# A minibinder against a DUF1127 protein from Paracoccus

The target is a DUF1127 domain-containing protein from Paracoccus, or possibly one domain of it. Its site is helical, combining aliphatic side chains and a tyrosine with several arginines and lysines. The binder has 91 residues. Every structure here, and every gain, loss or tie, is a computational estimate, not a measurement.

Target sequence: MTLTATNIERRNDNGLVAKLIGSINAYILGRRVAKRTTEELNALRDRDLADLGISRLDIARLAAEARKAAVAKHLAA

Starting binder: DSGIEFYIVIRRLNGEPTLALLIREPDEDEPFVIFEVPLSEITEKQLEAVLSIFKAFKEAFEENDDDDDDEIYNALENGEGDFELSLAALQ

In silico complex, binder last:
Amino acid sequence: MTLTATNIERRNDNGLVAKLIGSINAYILGRRVAKRTTEELNALRDRDLADLGISRLDIARLAAEARKAAVAKHLAA
Amino acid sequence: DSGIEFYIVIRRLNGEPTLALLIREPDEDEPFVIFEVPLSEITEKQLEAVLSIFKAFKEAFEENDDDDDDEIYNALENGEGDFELSLAALQ
Repeated sequence: MTLTATNIERRNDNGLVAKLIGSINAYILGRRVAKRTTEELNALRDRDLADLGISRLDIARLAAEARKAAVAKHLAA
Repeated sequence: DSGIEFYIVIRRLNGEPTLALLIREPDEDEPFVIFEVPLSEITEKQLEAVLSIFKAFKEAFEENDDDDDDEIYNALENGEGDFELSLAALQ
């Protein structure tokens, strides 16, 4: 089953369903962003990370920060 | 199986019974609050719709959980431009 904003907005809306769909989309986006950030940073050499001022121990925290930023940007749009 | 758990709970918030839809990820101590609304603010029909959508999301998520969050996202929404993540997010 496909749940899209178009499919949902046909209802006599109190905005509740749209808010739920928006929250679900924000969650999925955040997971995708965290995965991509982790993969991209882990693919860098230690020298490349050092040039960015980070260590491999920072990657999980940085992915979590990227997740939060992406969720906030999505919700502001 | 991803280890991600989906919860539907009723809990009191300032004395009001409140519906909360939560997702708990295995690496996180705090659940993600997807949705939260006092029961006094929704009708039975709205409650049924919200629960049905959350359950459909759970089922879609679990069918596509292997390595394709993008497929779930495309099924729910066609938003774009918001997926670009750069190393600048490290700031």

Each trial makes substitutions in the incumbent, the best binder so far.

## The binder's loops and first helix

Trial 1 is E25K+D82L+F83Y. The binder's loop residue Glu25 hydrogen-bonds to target Tyr27 and forms salt bridges with Arg31 and Arg67; its Asp82 grazes target Ala77, and its Phe83 rests on target Leu29. The predicted effect on binding is unfavorable. No reliable pose emerges, possibly because lysine puts positive charge beside two arginines.

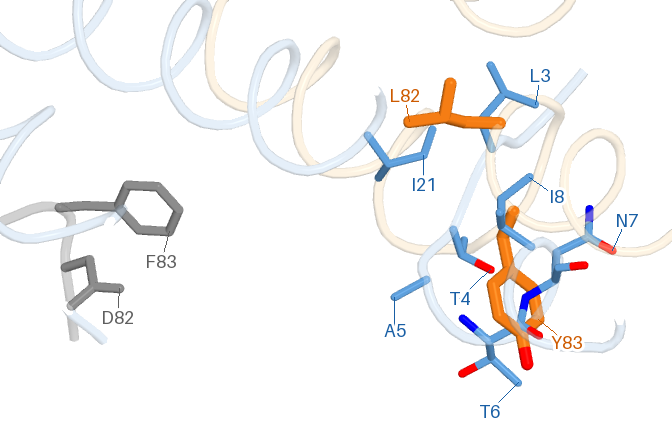
F83Y and D82L with target Leu3 to Ile8 and Ile21; in close-ups, old side chains are gray, new ones orange and target residues blue. Here and below, any dashes link polar atoms that lie close in one sampled model; the text counts only contacts that most of the models share.

Trial 2, F57Q+L76I+F83E, replaces Phe57 in the first helix, which lies against target Ile24, Tyr27 and Ile28; Leu76, which brushes target Ile24, Asn25 and Ile28; and Phe83. The modelled grip loosens sharply, leaving no trustworthy pose. Two polar replacements probably remove useful nonpolar surface.

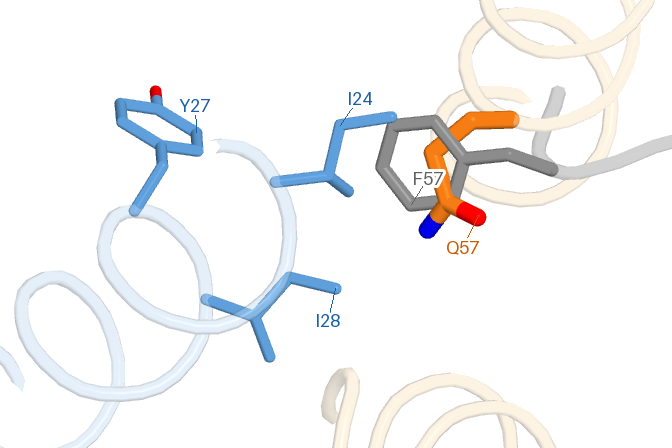
F57Q with target Ile24, Tyr27 and Ile28.

Trial 3 is I23V+V50I+L76V. Besides Leu76, it alters strand residue Ile23, on target Tyr27, and helical Val50, on target Leu16 and Leu20. It appears to leave predicted binding about unchanged. In a shifted pose, positions 23 and 50 keep their partners and Val76 meets target Ile21 and Ile24, suggesting tolerance for modest aliphatic exchanges.

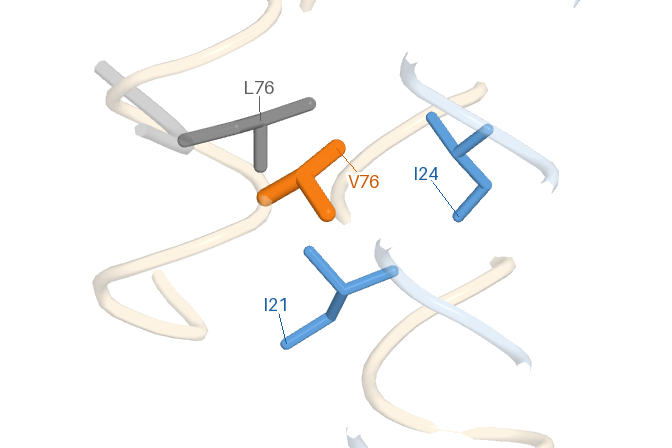
L76V with target Ile21 and Ile24.

## Around the target's tyrosine

Trial 4, F32Y+F61W, enlarges strand residue Phe32, on target Tyr27, and helical Phe61, on target Arg31. The pair is neutral for computed affinity. Both rings keep their partners, so the extra bulk seems to add little. As the pose shifts, target Arg31 gains the binder's Ile4 but loses its salt bridge to Glu25.

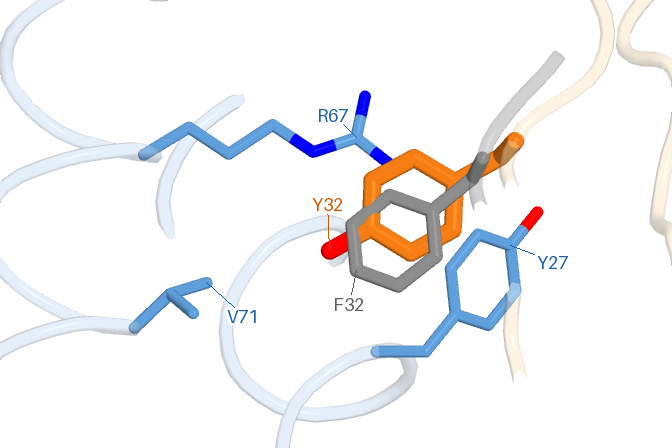
F32Y with target Tyr27, Arg67 and Val71.

Trial 5, E25Y+F32V+L90W, changes two binder neighbors of target Tyr27, plus Leu90, which has no lasting contact. The forecast for binding is strongly unfavorable, and the pose is uncertain. Losing the carboxylate between the target's arginines is again a plausible cause.

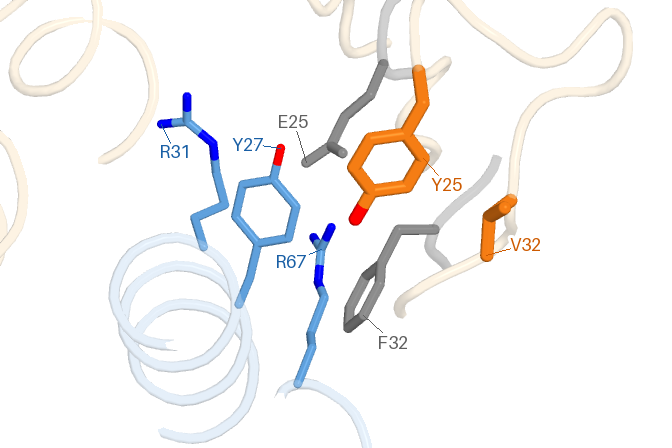
E25Y and F32V with target Tyr27, Arg31 and Arg67.

Trial 6, L21R+F57Y, alters strand residue Leu21, which skims target Leu20, and Phe57 on its nonpolar patch. The predicted grip loosens greatly, and the binder cannot be placed reliably. Burying either a charge or a hydroxyl could be costly.

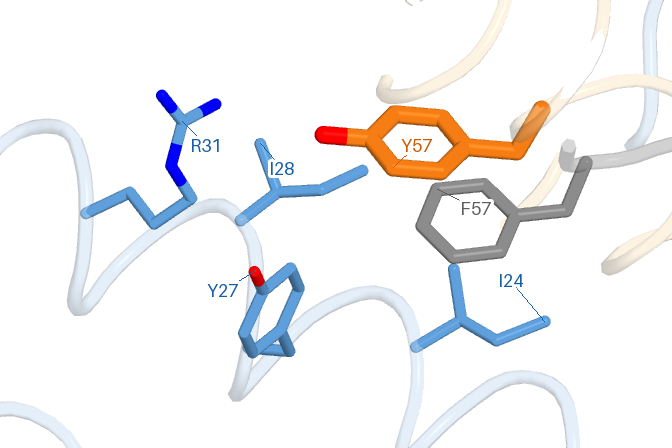
F57Y with target Ile24, Tyr27, Ile28 and Arg31.

Trial 7, F32Y+F83Y+L85I, changes the rings on target Tyr27 and Leu29, along with the noncontacting Leu85. It appears to have little effect on modelled binding. The pose shifts, and the binder's Tyr32 keeps its partner while Tyr83 loses its own, so the Leu29 contact seems dispensable.

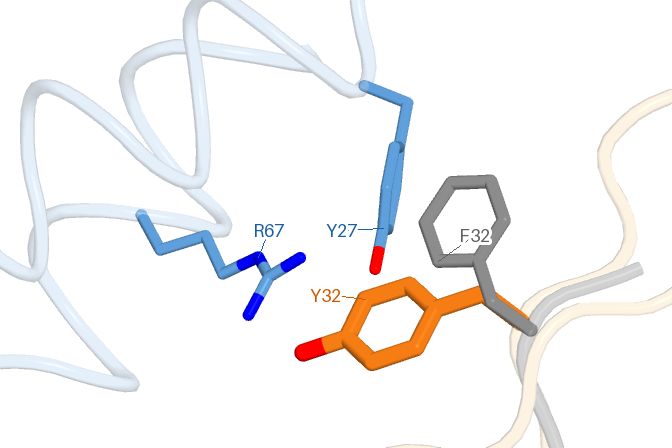
F32Y with target Tyr27 and Arg67.

Trial 8, F32D+Y73M+L85V, revisits Phe32 and Leu85 and replaces second-helix Tyr73, which sits on target Asn25 and Ile28. The combination enhances predicted affinity and becomes the incumbent. The binder's Met73 keeps both partners. In a shifted pose, its Asp32 and Glu28 form salt bridges with target Arg67, which Glu25 no longer bridges, and Glu28 also reaches target Lys68. Charge pairing may explain the gain, though no substitution is isolated.

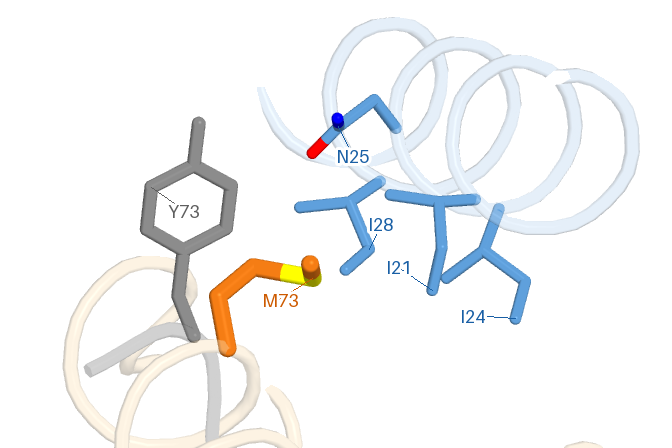
Y73M with target Ile21, Ile24, Asn25 and Ile28.

## The nonpolar face and the third strand

Trial 9 is I42T+I53T+F57W. Besides Phe57, it changes loop residue Ile42, barely reaching target Leu16, and helical Ile53, on target Val17 and Leu20. The computed effect on binding is negligible. The binder's Thr53 keeps both partners, while Trp57 holds target Ile24 and Tyr27 but loses Ile28. Gains and losses in the shifted pose may cancel.

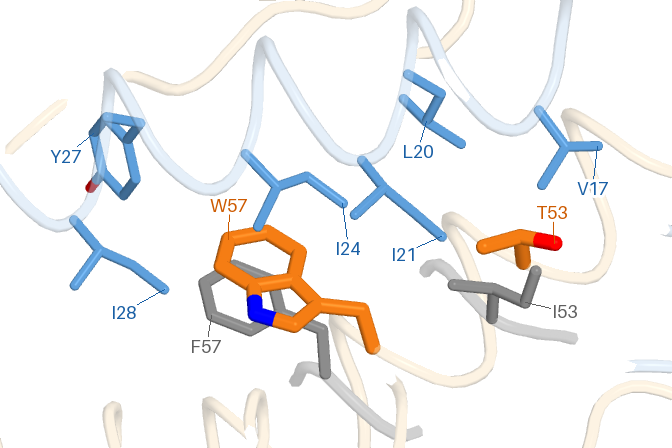
F57W and I53T with target Val17, Leu20, Ile21, Ile24, Tyr27 and Ile28.

Trial 10 is I34L+E77K. The binder's Ile34, in the third strand, makes a backbone hydrogen bond to target Ser23 and touches Ser23 and Tyr27; its Glu77 has no steady partner. The modelled grip tightens, and both substitutions are kept. Leu34 retains the bond and trades target Tyr27 for Ile24, while Lys77 stays clear. Leucine's different branching may fit better.

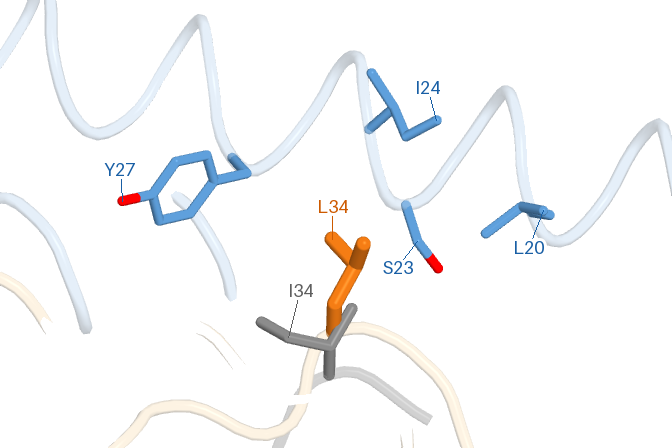
I34L with target Leu20, Ser23, Ile24 and Tyr27.

Trial 11, I23V+F61M+S86D, alters Ile23 on target Tyr27, Phe61 on target Arg31, and the noncontacting Ser86. It appears to improve predicted binding and becomes the incumbent. Val23 and Met61 keep their partners. The pose shifts, bringing the binder's Ile4 and Glu25 against target Arg31, its Leu21 against Leu20, and its Leu34 from Ile24 to Tyr27. Slimmer side chains may permit closer seating.

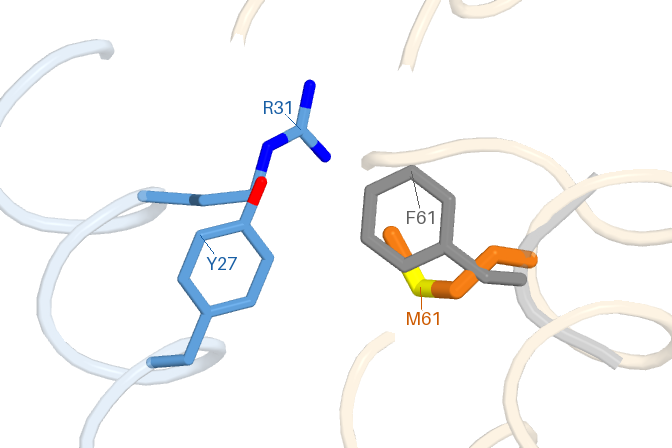
F61M with target Tyr27 and Arg31.

Trial 12, K45R+L90I, changes a first-helix residue and a loop residue, neither in steady contact. The pair is neutral for expected affinity. The binder's Arg45 only grazes target Glu9 and Asp13, probably too lightly to matter, and Ile90 stays unengaged.

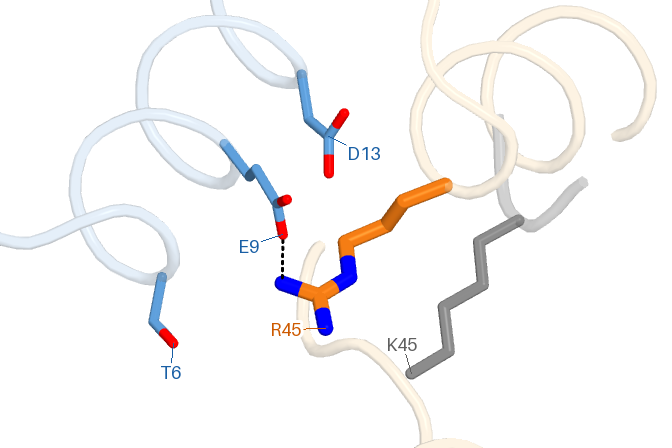
K45R with target Thr6, Glu9 and Asp13.

Trial 13, V9L+L34I+F35H, alters the noncontacting Val9, Leu34 on target Ser23 and Tyr27, and its strand neighbor Phe35, on target Leu16 and Leu20. The predicted effect on binding is unfavorable. Ile34 keeps its contacts, but His35 exchanges target Leu16 for Lys19, and the binder's Leu21 leaves target Leu20. A polar ring may suit these leucines poorly.

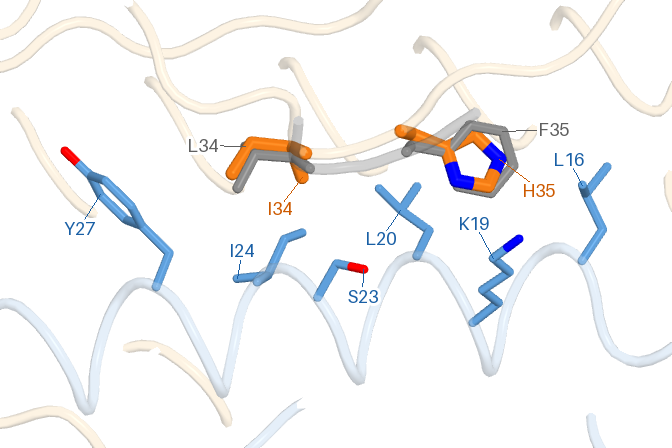
L34I and F35H with target Leu16, Lys19, Leu20, Ser23, Ile24 and Tyr27.

## The target's arginines and neighboring helix surface

Trial 14, V23I+E28D, changes Val23, on target Tyr27, and loop residue Glu28, which touches target Ala64 and pairs with Arg67. The computed grip loosens markedly. The shorter Asp28 keeps the salt bridge but loses Ala64, and the shifted pose gives up the contacts that the binder's Ile4, Leu21 and Glu25 gained in trial 11. Either reduced reach or added bulk could be responsible.

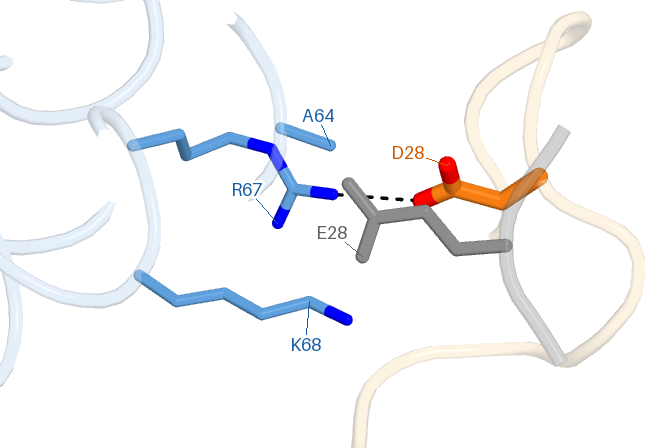
E28D with target Ala64, Arg67 and Lys68.

Trial 15, L34I+F35H+A60K, repeats the strand substitutions facing target Ser23, Tyr27, Leu16 and Leu20, adding one at the noncontacting Ala60. It appears to impair modelled binding. His35 now keeps both leucines in a shifted pose, yet the binder's Leu21 again leaves target Leu20. The recurring pair is the likely cause, though its members cannot be separated.

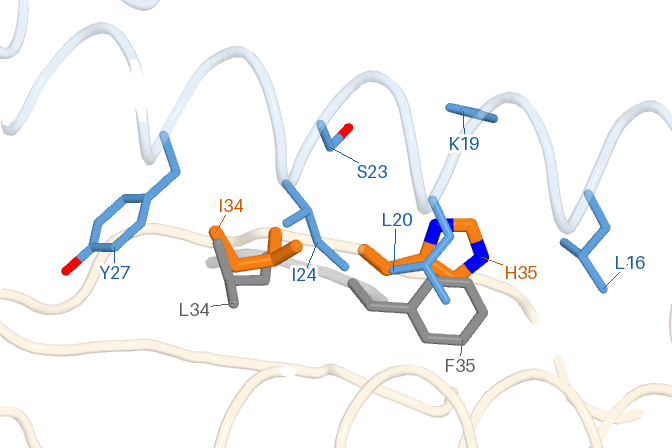
L34I and F35H with target Leu16, Lys19, Leu20, Ser23, Ile24 and Tyr27.

Trial 16, E25S+L34A+D66E, alters Glu25 and Asp66, both forming loop salt bridges with target Arg31, and Leu34 beside target Ser23. The combination greatly reduces predicted affinity. Glu66 keeps its bridge, but Ser25 swaps its bonds to target Tyr27 and Arg31 for a hydrogen bond to Arg67. In the shifted pose, Ala34 loses target Ser23 and the binder's Asp32 loses its bridge. The weakened polar network probably contributes.

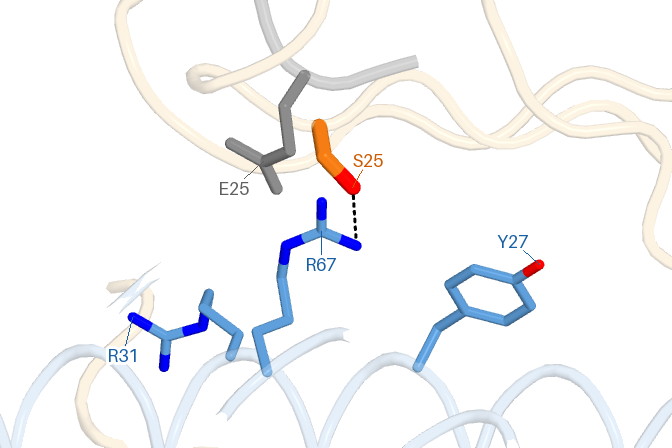
E25S with target Tyr27, Arg31 and Arg67.

Trial 17, I4P+N14D+L76V, changes loop residue Ile4, on target Arg31; the noncontacting Asn14; and Leu76, which brushes target Ile24. The forecast for binding is unfavorable. Pro4 still meets target Arg31 and Val76 settles against Ile24, so the contacts do not explain the loss.

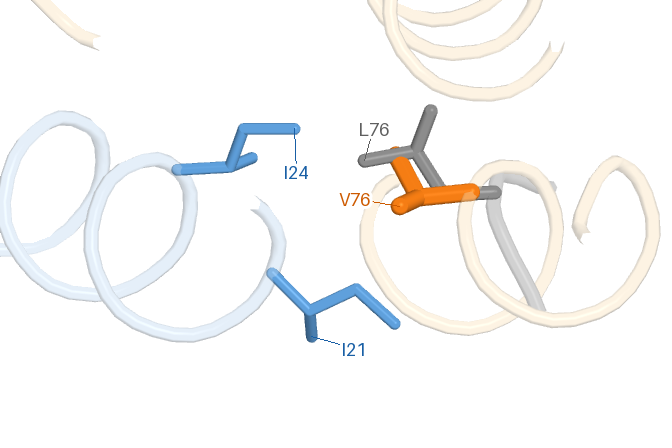
L76V with target Ile21 and Ile24.

## The interface as a whole

The best design comes from trial 11 and carries I23V+F32D+I34L+F61M+Y73M+E77K+L85V+S86D. Its predicted binding is far better than the starting design's, with a confidently modelled interface.

Final binder: DSGIEFYIVIRRLNGEPTLALLVREPDEDEPDVLFEVPLSEITEKQLEAVLSIFKAFKEAMEENDDDDDDEIMNALKNGEGDFEVDLAALQ

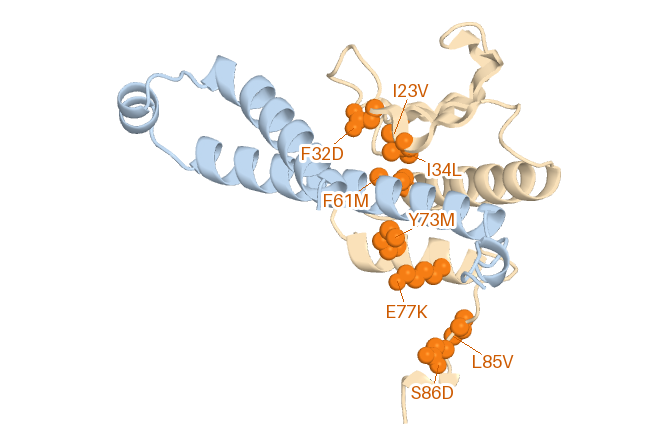
The final complex, with the target pale blue, the binder pale orange and side chains differing from the start as orange spheres.

The predictions favor nonpolar cover for target Leu16, Val17, Leu20, Ile24 and Ile28, supplied by the binder's Leu21, Phe35, Val50, Ile53, Phe57, Ile72 and Met73. Beside target Ser23 and Tyr27 they favor binder Leu34, with its backbone hydrogen bond, and the compact Val23. The basic rim calls for acids: binder Glu25 and Asp66 at target Arg31, where Met61 also rests; Glu28 and Asp32 at Arg67; Asp69 at Arg32; and Asp67 at Lys35.

Because substitutions come in groups, the cautions are inferences. The predictions disfavor removing the acid at binder position 25, shortening Glu28 while enlarging Val23, pairing Ile34 with His35, and putting arginine at 21 or glutamine or tyrosine at 57.